# Editing a nanobody against a gammaproteobacterial fimbrial protein

Target, a fimbrial protein or possibly one domain of it: SLTSPVGFSIRLTECSTAVSDQVKVAFYGVTDGKDPQVFKAGEGVNAASGIGLALFNELGQIIEPNTHSGFLSRLHEGDNTLRFHARYRATSREVTGGNANAFTWFALTYQ

Starting nanobody (VHH): AVQLQASGGGFVQPGGSLRLSCAASGFTVSSYAMGWFRQAPGKEREFVSSIQRGSDDTNYADSVKGRFTISRDNSKNTVYLQMNSLRAEDTATYYCAKMSSRHGSIGLIYWGQGTQVTVSS

A model of the two together, with the target as the first chain:
């Protein structure tokens, strides 16, 4: 592994379980050319190569990019926090250092 | 209020072309990453293309590379998707998207209403 996992979260405020008690989260973006399970890392002149950014749910399961079936989370009344982590992952036997920025968008679907 | 109006869809034969337009109001398209997504009946919505804020850096799903081109016209506050060499599998509702980002690399997708593209003989 190239780096330690980095946690992040999405906060949902003022939820009402009478309306919806579950939410799906999906993450979208450009994937790595060799590994569709990770987002492309690195852009520009000094981009790193052979690495991508993998996203995981709170249970440690990988979240496949561009897939609506990400994960389903049960909601409580009031405020909810959805927790994730990201980890760089090698996508080639040869990895070069450099800019490893990755971008993703997320969408919420209440069920 | 932020609004995204996708238009330009229609019926086209395989090999044909269409240009989709996404007129934006309530924000400046050059200040945000913008994208196109699509959803075929019975399938999940999927990423098609994006264009970065402030620059013309673009990205495409592998399935559309070389056939689709995203562009932006700042004077009309509009994003386009030029679709060439259309195939039956390109049939879908196409959605324009604005990436809302507070902290750099992760943003919330704001969806416009979709426009239907149907490719059939």
């Amino acid at each position: 592994s190239l780096t330690s996992p980095v946690g992040f979260s999405i906060r949902l405020t003022e939820c009402s379980t009478a309306v919806s008690d579950q939410v799906k989260v999906a993450f979208y973006g450009v994937t790595d050319g060799k590994d569709p399970q990770v987002f492309k890392a690195g852009e520009g002149v000094n981009a790193a190569s052979g690495i991508g950014l993998a996203l995981f749910n709170e249970l440690g399961q990988i979240i496949e990019p561009n897939t609506h079936s990400g994960f389903l989370s049960r909601l409580h009344e009031g405020d909810n926090t959805l927790r994730f982590h990201a980890r760089y992952r090698a996508t080639s036997r040869e990895v070069t250092g450099g800019n490893a920025n990755a971008f993703t968008w997320f969408a919420l679907t209440y069920q | 209020a932020v609004q995204l109006q996708a238009s330009g869809g229609g019926f086209v034969q395989p090999g044909g072309s269409l240009r989709l337009s996404c007129a934006a109001s309530g924000f400046t398209v050059s200040s945000y990453a913008m994208g196109w997504f699509r959803q075929a009946p019975g399938k999940e919505r999927e990423f098609v293309s994006s264009i970065q804020r402030g620059s013309d850096d673009t990205n495409y799903a592998d399935s559309v590379k070389g056939r689709f081109t995203i562009s932006r016209d700042n004077s009309k506050n509009t994003v386009y998707l030029q679709m060439n060499s259309l195939r039956a599998e390109d049939t879908a509702t196409y959605y324009c998207a604005k990436m809302s980002s507070r902290h750099g690399s992760i943003g919330l997708i704001y969806w416009g209403q979709g426009t239907q593209v149907t490719v059939s003989s």

The site centers on the target strand from Thr104 to Leu108, with neighboring Phe103, Tyr28 and Val30. The binder's CDR3 runs alongside this strand, and its Ser105, Gly107 and Ile109 pair with it through backbone hydrogen bonds. Binder Phe47, Ser50, Met99 and Ile109 gather around target Trp105, while CDR2 lies near target Glu43.

Numbering is sequential along each chain and follows no antibody scheme. The structures are computed rather than measured, so every binding effect drawn from them is a prediction. Each variant is built on the current lead, initially the starting nanobody, and compared with it.

## I106L + L108I

The I106L + L108I variant ranks far lower than the start and is dropped. In the starting CDR3, Ile106 rests against target Phe8, Thr104 and Phe106, and binder Leu108 also meets Phe106. The variant cannot be placed reliably on the target. Both edits preserve size and hydrophobicity, so branching may matter at one or both positions.

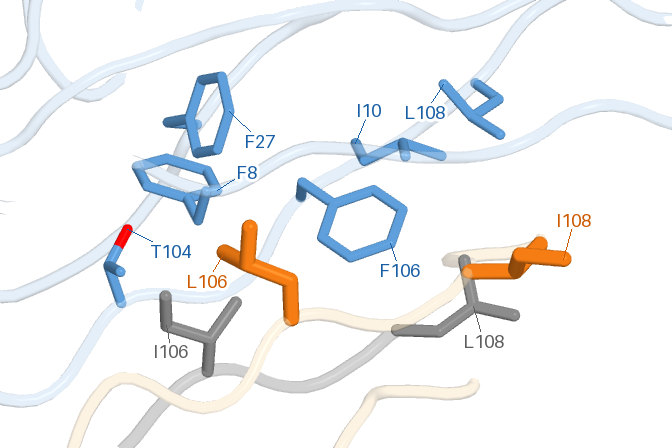
I106L + L108I near target Phe8, Thr104 and Phe106, with old side chains gray, new ones orange and target residues blue. In every panel, a dashed line is a polar contact in that particular model; a bond that most other predictions lack is treated as absent in the text.

## Q52Y + G104A + L108V + I109T

Combining Q52Y + G104A + L108V + I109T gives a large predicted loss. Binder Gln52 and Gly104 only graze the target, whereas binder Leu108 contacts target Phe106 and Ile109 lies against target Tyr28, Trp105 and Phe106. Shrinking that hydrophobic cover is a plausible cause, but no dependable complex emerges and no edit is isolated.

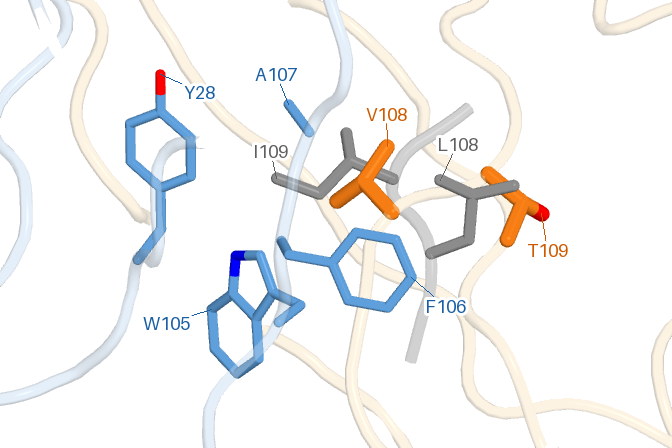
L108V + I109T beside target Tyr28, Trp105 and Phe106.

## G104F + I109M

With G104F + I109M, predicted affinity is lower, so the start remains the current lead. A bulky ring replaces the CDR3 glycine beside target Phe103, and flexible methionine replaces the branched isoleucine among the target's aromatics. Either could unsettle the loop, though the new binding geometry is too uncertain to tell.

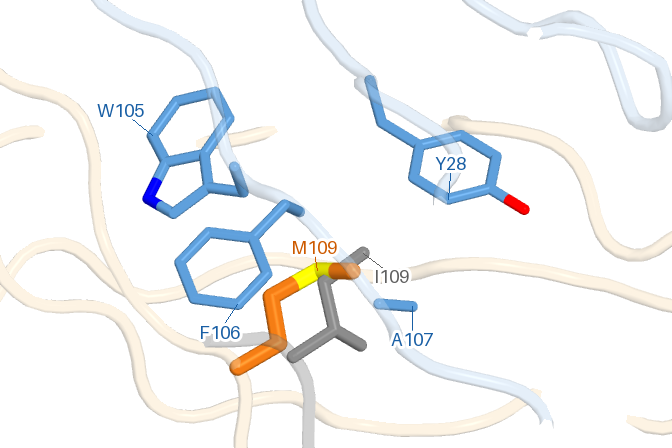
I109M among target Tyr28, Trp105 and Phe106.

## L108E

L108E scores above the start and becomes the current lead. The binder's leucine touched target Phe106; glutamate keeps that contact and also reaches target Leu108. Elsewhere, binder Gln52 settles against target Phe103, and binder Ser105 loses its hydrogen bond to the target Ala102 backbone. Glutamate may suit a partly exposed position, packing with its methylenes while its charge stays in water.

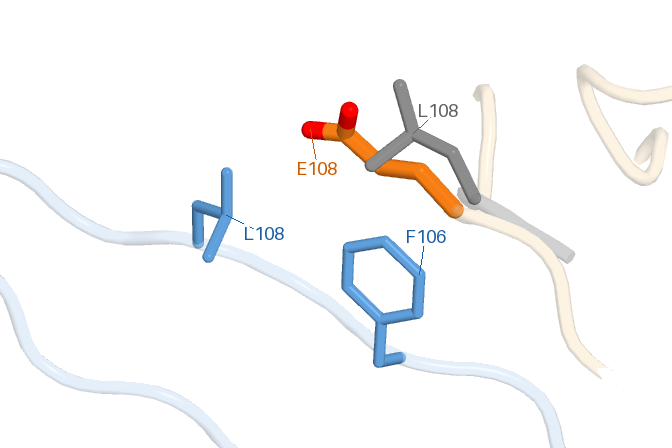
L108E beside target Phe106 and Leu108.

## E108F

E108F ranks lower than the current lead, and glutamate stays. The ring contacts target Phe106 but not target Leu108. Binder Ile106 gains contact with target Thr104, while a hydrogen bond from binder Asn59 to target Lys40 disappears. More hydrophobic bulk seems to offer no advantage here, despite the nonpolar neighbors.

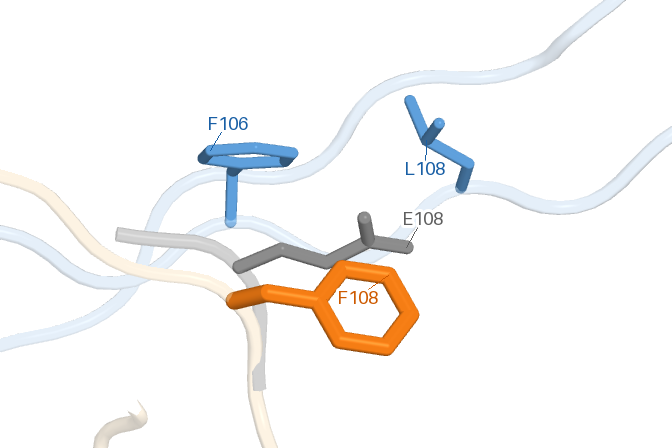
E108F with target Phe106 and Leu108.

## S31T + E108L

The pair S31T + E108L brings a predicted loss. Position 31 in CDR1 has no consistent target contact with either side chain. The restored leucine touches target Phe106 and Leu108 just as glutamate does, so packing does not explain the difference, although the result agrees with the earlier preference for glutamate.

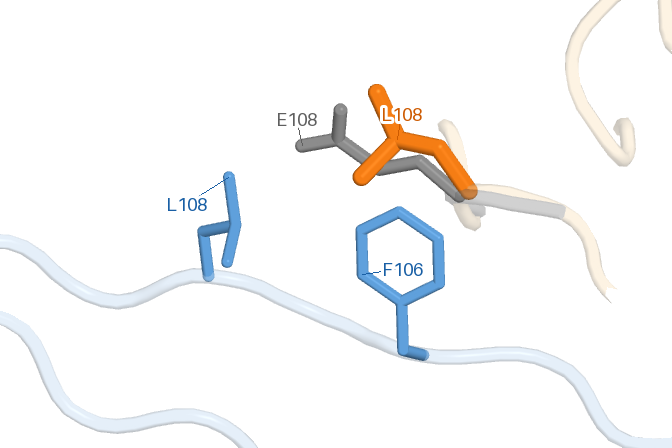
E108L next to target Phe106 and Leu108.

## M99V

M99V scores far below the current lead. Met99 in CDR3 lies against target Trp105, and with valine the binder has no well-defined placement. A short side chain branching next to the backbone may fit this space poorly.

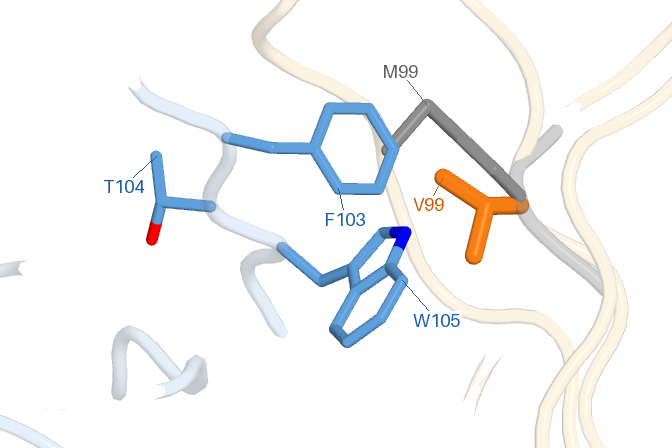
M99V near target Phe103, Thr104 and Trp105.

## D57I + M99N

For D57I + M99N, predicted affinity is higher, and both edits are carried forward. In CDR2, Asp57 held a negative charge near target Glu43; isoleucine removes it and packs against that residue. Binder Asn99 retains contact with target Trp105 and adds a hydrogen bond to the target Thr104 backbone. Binder Ala97 now touches Trp105, while Ala33 no longer does. Reduced repulsion and the new bond could both help, but their shares cannot be separated.

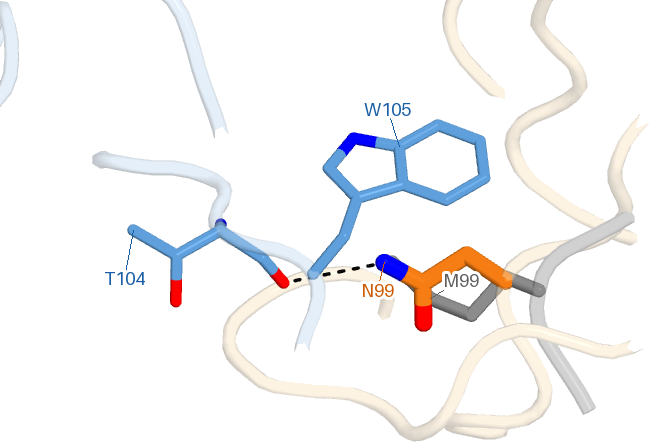
M99N beside target Thr104 and Trp105.

## N99Y

N99Y produces a large predicted loss against the new lead. Tyrosine still meets target Trp105 but gives up the hydrogen bond to the Thr104 backbone. Touching the tryptophan is apparently not enough, and a large ring seems a poor substitute for the compact amide.

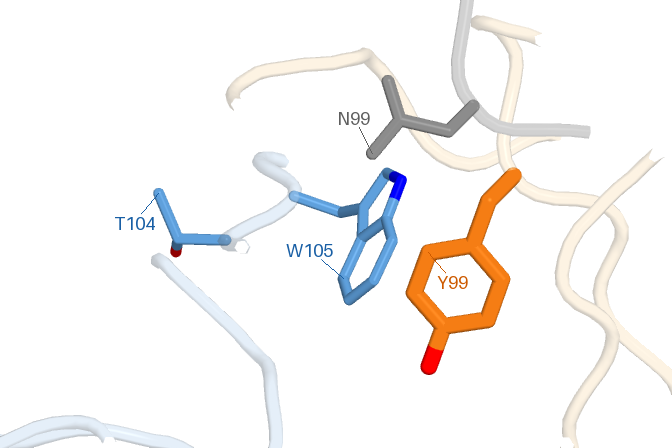
N99Y with target Thr104 and Trp105.

## G35T + S105P

The G35T + S105P variant ranks far lower, with no trustworthy model of the complex. Binder Gly35 just brushes target Trp105, so threonine could crowd that ring. Binder Ser105 pairs with the target Thr104 backbone, and proline, which restricts the chain and lacks an amide hydrogen, could distort the pairing.

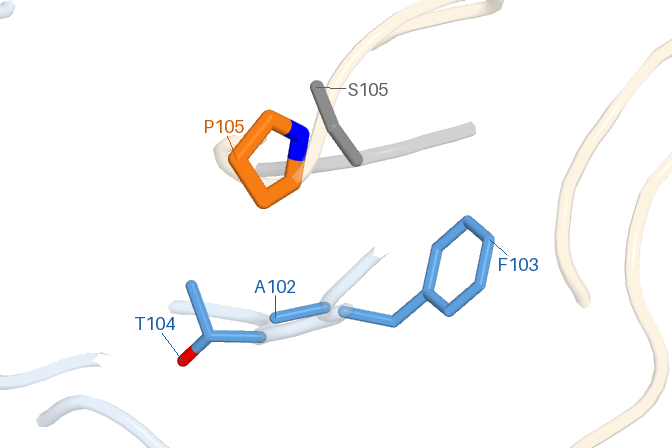
S105P alongside target Ala102, Phe103 and Thr104.

## G35V + Q52F + N59A + A97F

Together, G35V + Q52F + N59A + A97F score far below the current lead. In the lead, binder Gln52 hydrogen-bonds to target Glu43 and binder Asn59 to target Lys40; neither replacement side chain can do so. The other edits add bulk beside target Trp105. Lost bonds and crowding are both plausible, but the variant's own contacts are unresolved.

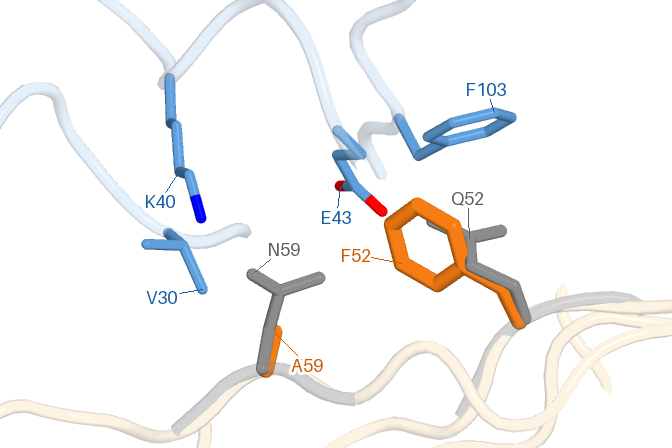
Q52F + N59A, with the variant overlaid on the earlier design's pose, near target Val30, Lys40, Glu43 and Phe103.

## A97V + S105G + I106L + E108D

With A97V + S105G + I106L + E108D, predicted affinity is much lower. These CDR3 edits alter Ala97 at target Trp105, Ser105 in the strand pairing, Ile106 at target Phe8 and Phe106, and Glu108 at target Phe106 and Leu108. No convincing bound arrangement remains. I106L again accompanies a large loss, but other edits again obscure its role.

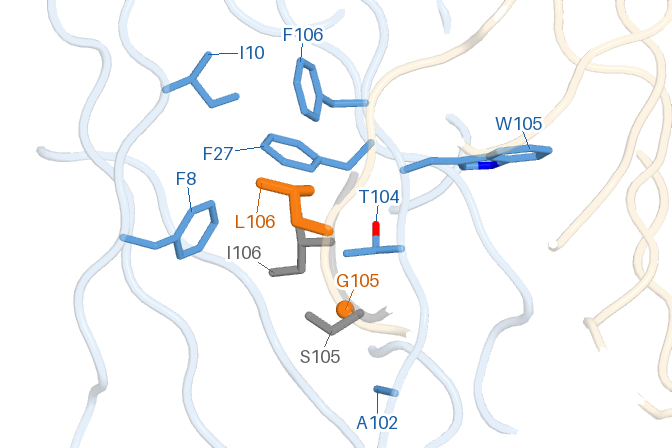
I106L + S105G near target Phe8, Thr104 and Phe106.

## Q52R

Q52R ranks about level with the current lead and is not adopted. Arginine turns glutamine's hydrogen bond with target Glu43 into a salt bridge and stays against target Phe103. Binder Asn59 meanwhile loses its bond to target Lys40, which may offset any benefit from the charge pair.

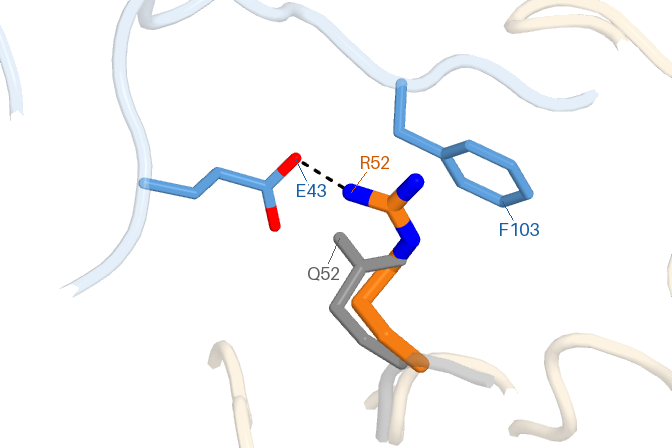
Q52R beside target Glu43 and Phe103.

## Q52R + G54N + S101T + I106S

The set Q52R + G54N + S101T + I106S yields a predicted gain and becomes the current lead. Binder Arg52 again pairs with target Glu43, while position 54 remains without steady contact. Binder Thr101 reaches target Phe103, where serine had no lasting contact. Binder Ser106 trades isoleucine's packing on target Phe8 and Phe106 for hydrogen bonds to the side chain and backbone of target Thr104.

Binder Ala33 also replaces Ala97 against target Trp105, and the Asn59 bond to target Lys40 is lost. Since Q52R alone was neutral, the new CDR3 contacts are the likelier explanation, though neither edit is tested alone.

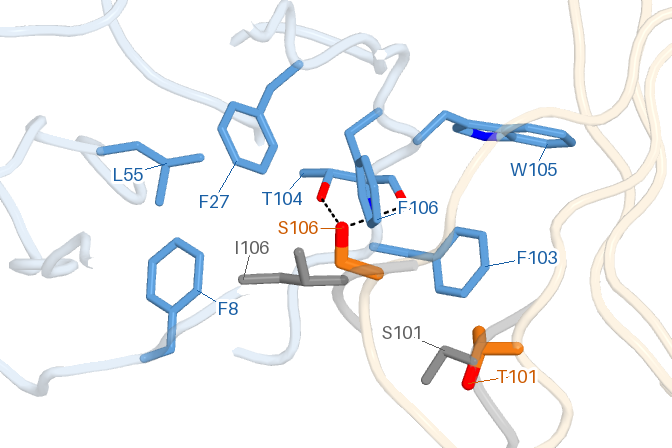
I106S + S101T with target Phe8, Phe103, Thr104 and Phe106.

## N59I + G104R

N59I + G104R ranks far lower than this new lead. The edited residues' contacts explain little: binder position 59 still touches target Val30, and binder position 104 still only skims target Phe103. However, binder Ser106 loses its bond to the target Thr104 backbone and Glu108 leaves target Leu108, suggesting that CDR3 sits less well.

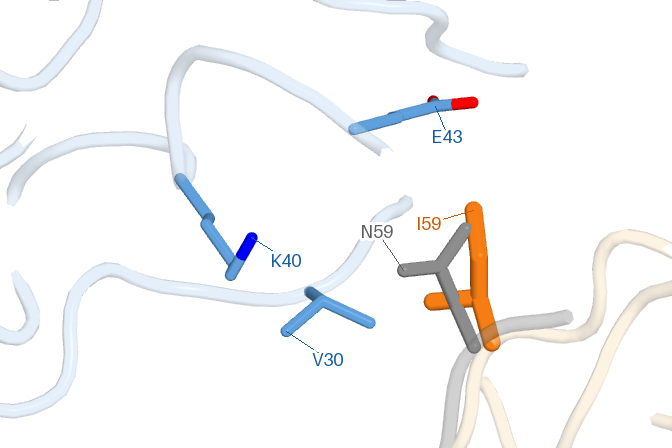
N59I near target Val30, Lys40 and Glu43.

## G107L

G107L carries a large predicted loss. Leucine preserves glycine's backbone bonds to target Thr104 and Phe106 and adds contact with Trp105, while binder His103 reaches target Phe106. Yet binder Ala33 and Asn99 come away from target Phe103, and Ile57 from target Glu43. Making room for a side chain here probably shifts the rest of the interface.

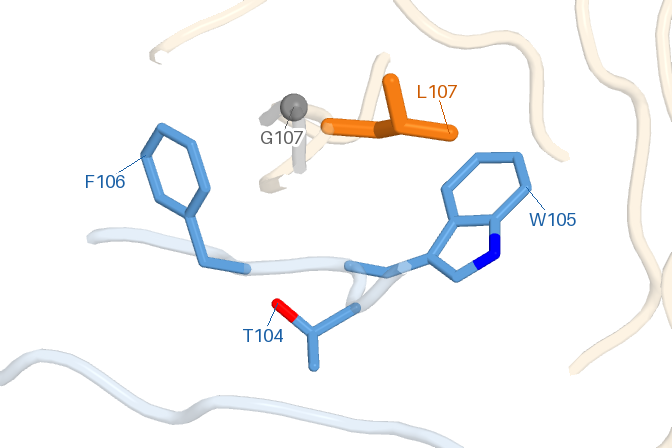
G107L alongside target Thr104, Trp105 and Phe106.

## N99R

After N99R, predicted affinity is far lower. Arginine keeps contact with target Phe103 and Trp105 but, like tyrosine, lacks asparagine's bond to the Thr104 backbone. Binder Ile57 and Thr101 also lose their packing, and new contacts from binder Phe47 and Ser105 apparently do not compensate. The long, charged side chain may be hard to accommodate.

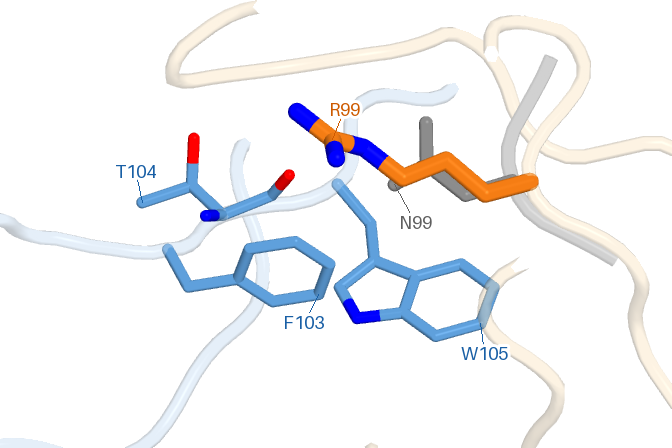
N99R among target Phe103, Thr104 and Trp105.

## A33L + R52H + G104V + E108Y

The A33L + R52H + G104V + E108Y variant scores far below the current lead. Each edited binder position gives something up. Leu33 keeps target Trp105 but loses Phe103, His52 lacks the salt bridge to target Glu43, Val104 loses glycine's faint contact, and Tyr108 keeps target Phe106 but loses target Leu108. Binder Asn99 and Thr101 also leave Phe103, so the cost may be spread widely.

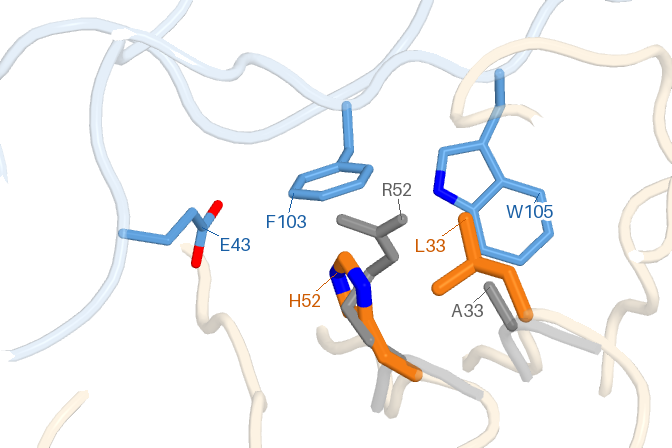
A33L + R52H near target Glu43, Phe103 and Trp105.

## N99I

N99I ranks far lower, and asparagine is retained. Binder Asn99 touches target Phe103 and Trp105 while bonding to the Thr104 backbone, a bond that isoleucine's side chain cannot make. As with valine, the binder finds no reliable placement, which suggests that β-branching is poorly tolerated here.

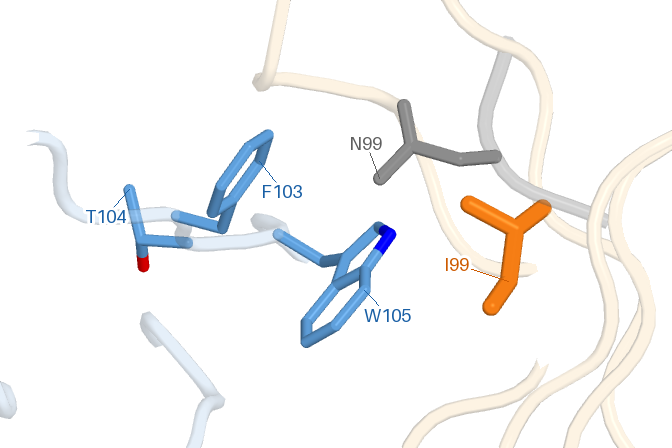
N99I beside target Phe103, Thr104 and Trp105.

## Q52R + G54N + D57I + M99N + S101T + I106S + L108E

The best design overall carries these accumulated edits: AVQLQASGGGFVQPGGSLRLSCAASGFTVSSYAMGWFRQAPGKEREFVSSIRRNSDITNYADSVKGRFTISRDNSKNTVYLQMNSLRAEDTATYYCAKNSTRHGSSGEIYWGQGTQVTVSS

It ranks far higher than the starting nanobody, and its interface is modeled with confidence.

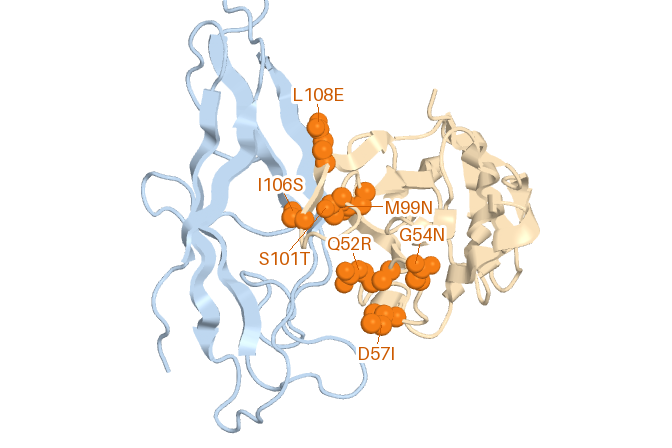
The whole final complex, with the target pale blue, the binder pale orange and side chains that differ from the start as orange spheres.

## What this target wants from a binder

The predictions favor a CDR3 that pairs with the target backbone at Thr104 and Phe106, through binder Ser105, Gly107 and Ile109. Glycine is strongly preferred to leucine at 107, and Ile109 supplies hydrophobic cover for target Tyr28, Trp105 and Phe106. Binder Ala33, Phe37 and Ser50 complete the surroundings of Trp105, while binder Phe47 and Asn59 cover target Val30.

Around that core, the higher-ranking designs use compact polar binder residues: Asn99 and Ser106 to hydrogen-bond with target Thr104, and Thr101 to meet target Phe103. Each arrived with other edits, so its individual benefit is inferred. Glutamate at binder position 108 is the only gain shown by a lone edit. Near target Glu43, the favored design has uncharged Ile57 and positive Arg52, though the salt bridge alone brings no predicted gain.

The predictions argue against aromatic, long charged or β-branched residues at binder position 99, bulk at 107 and an aromatic ring at 108. Less directly, combined edits caution against enlarging binder positions 33, 35, 97 and 104, putting proline at 105 or replacing Ile109. Added hydrophobic contact appears to be worth less here than a close fit that preserves the hydrogen bonds along the target strand.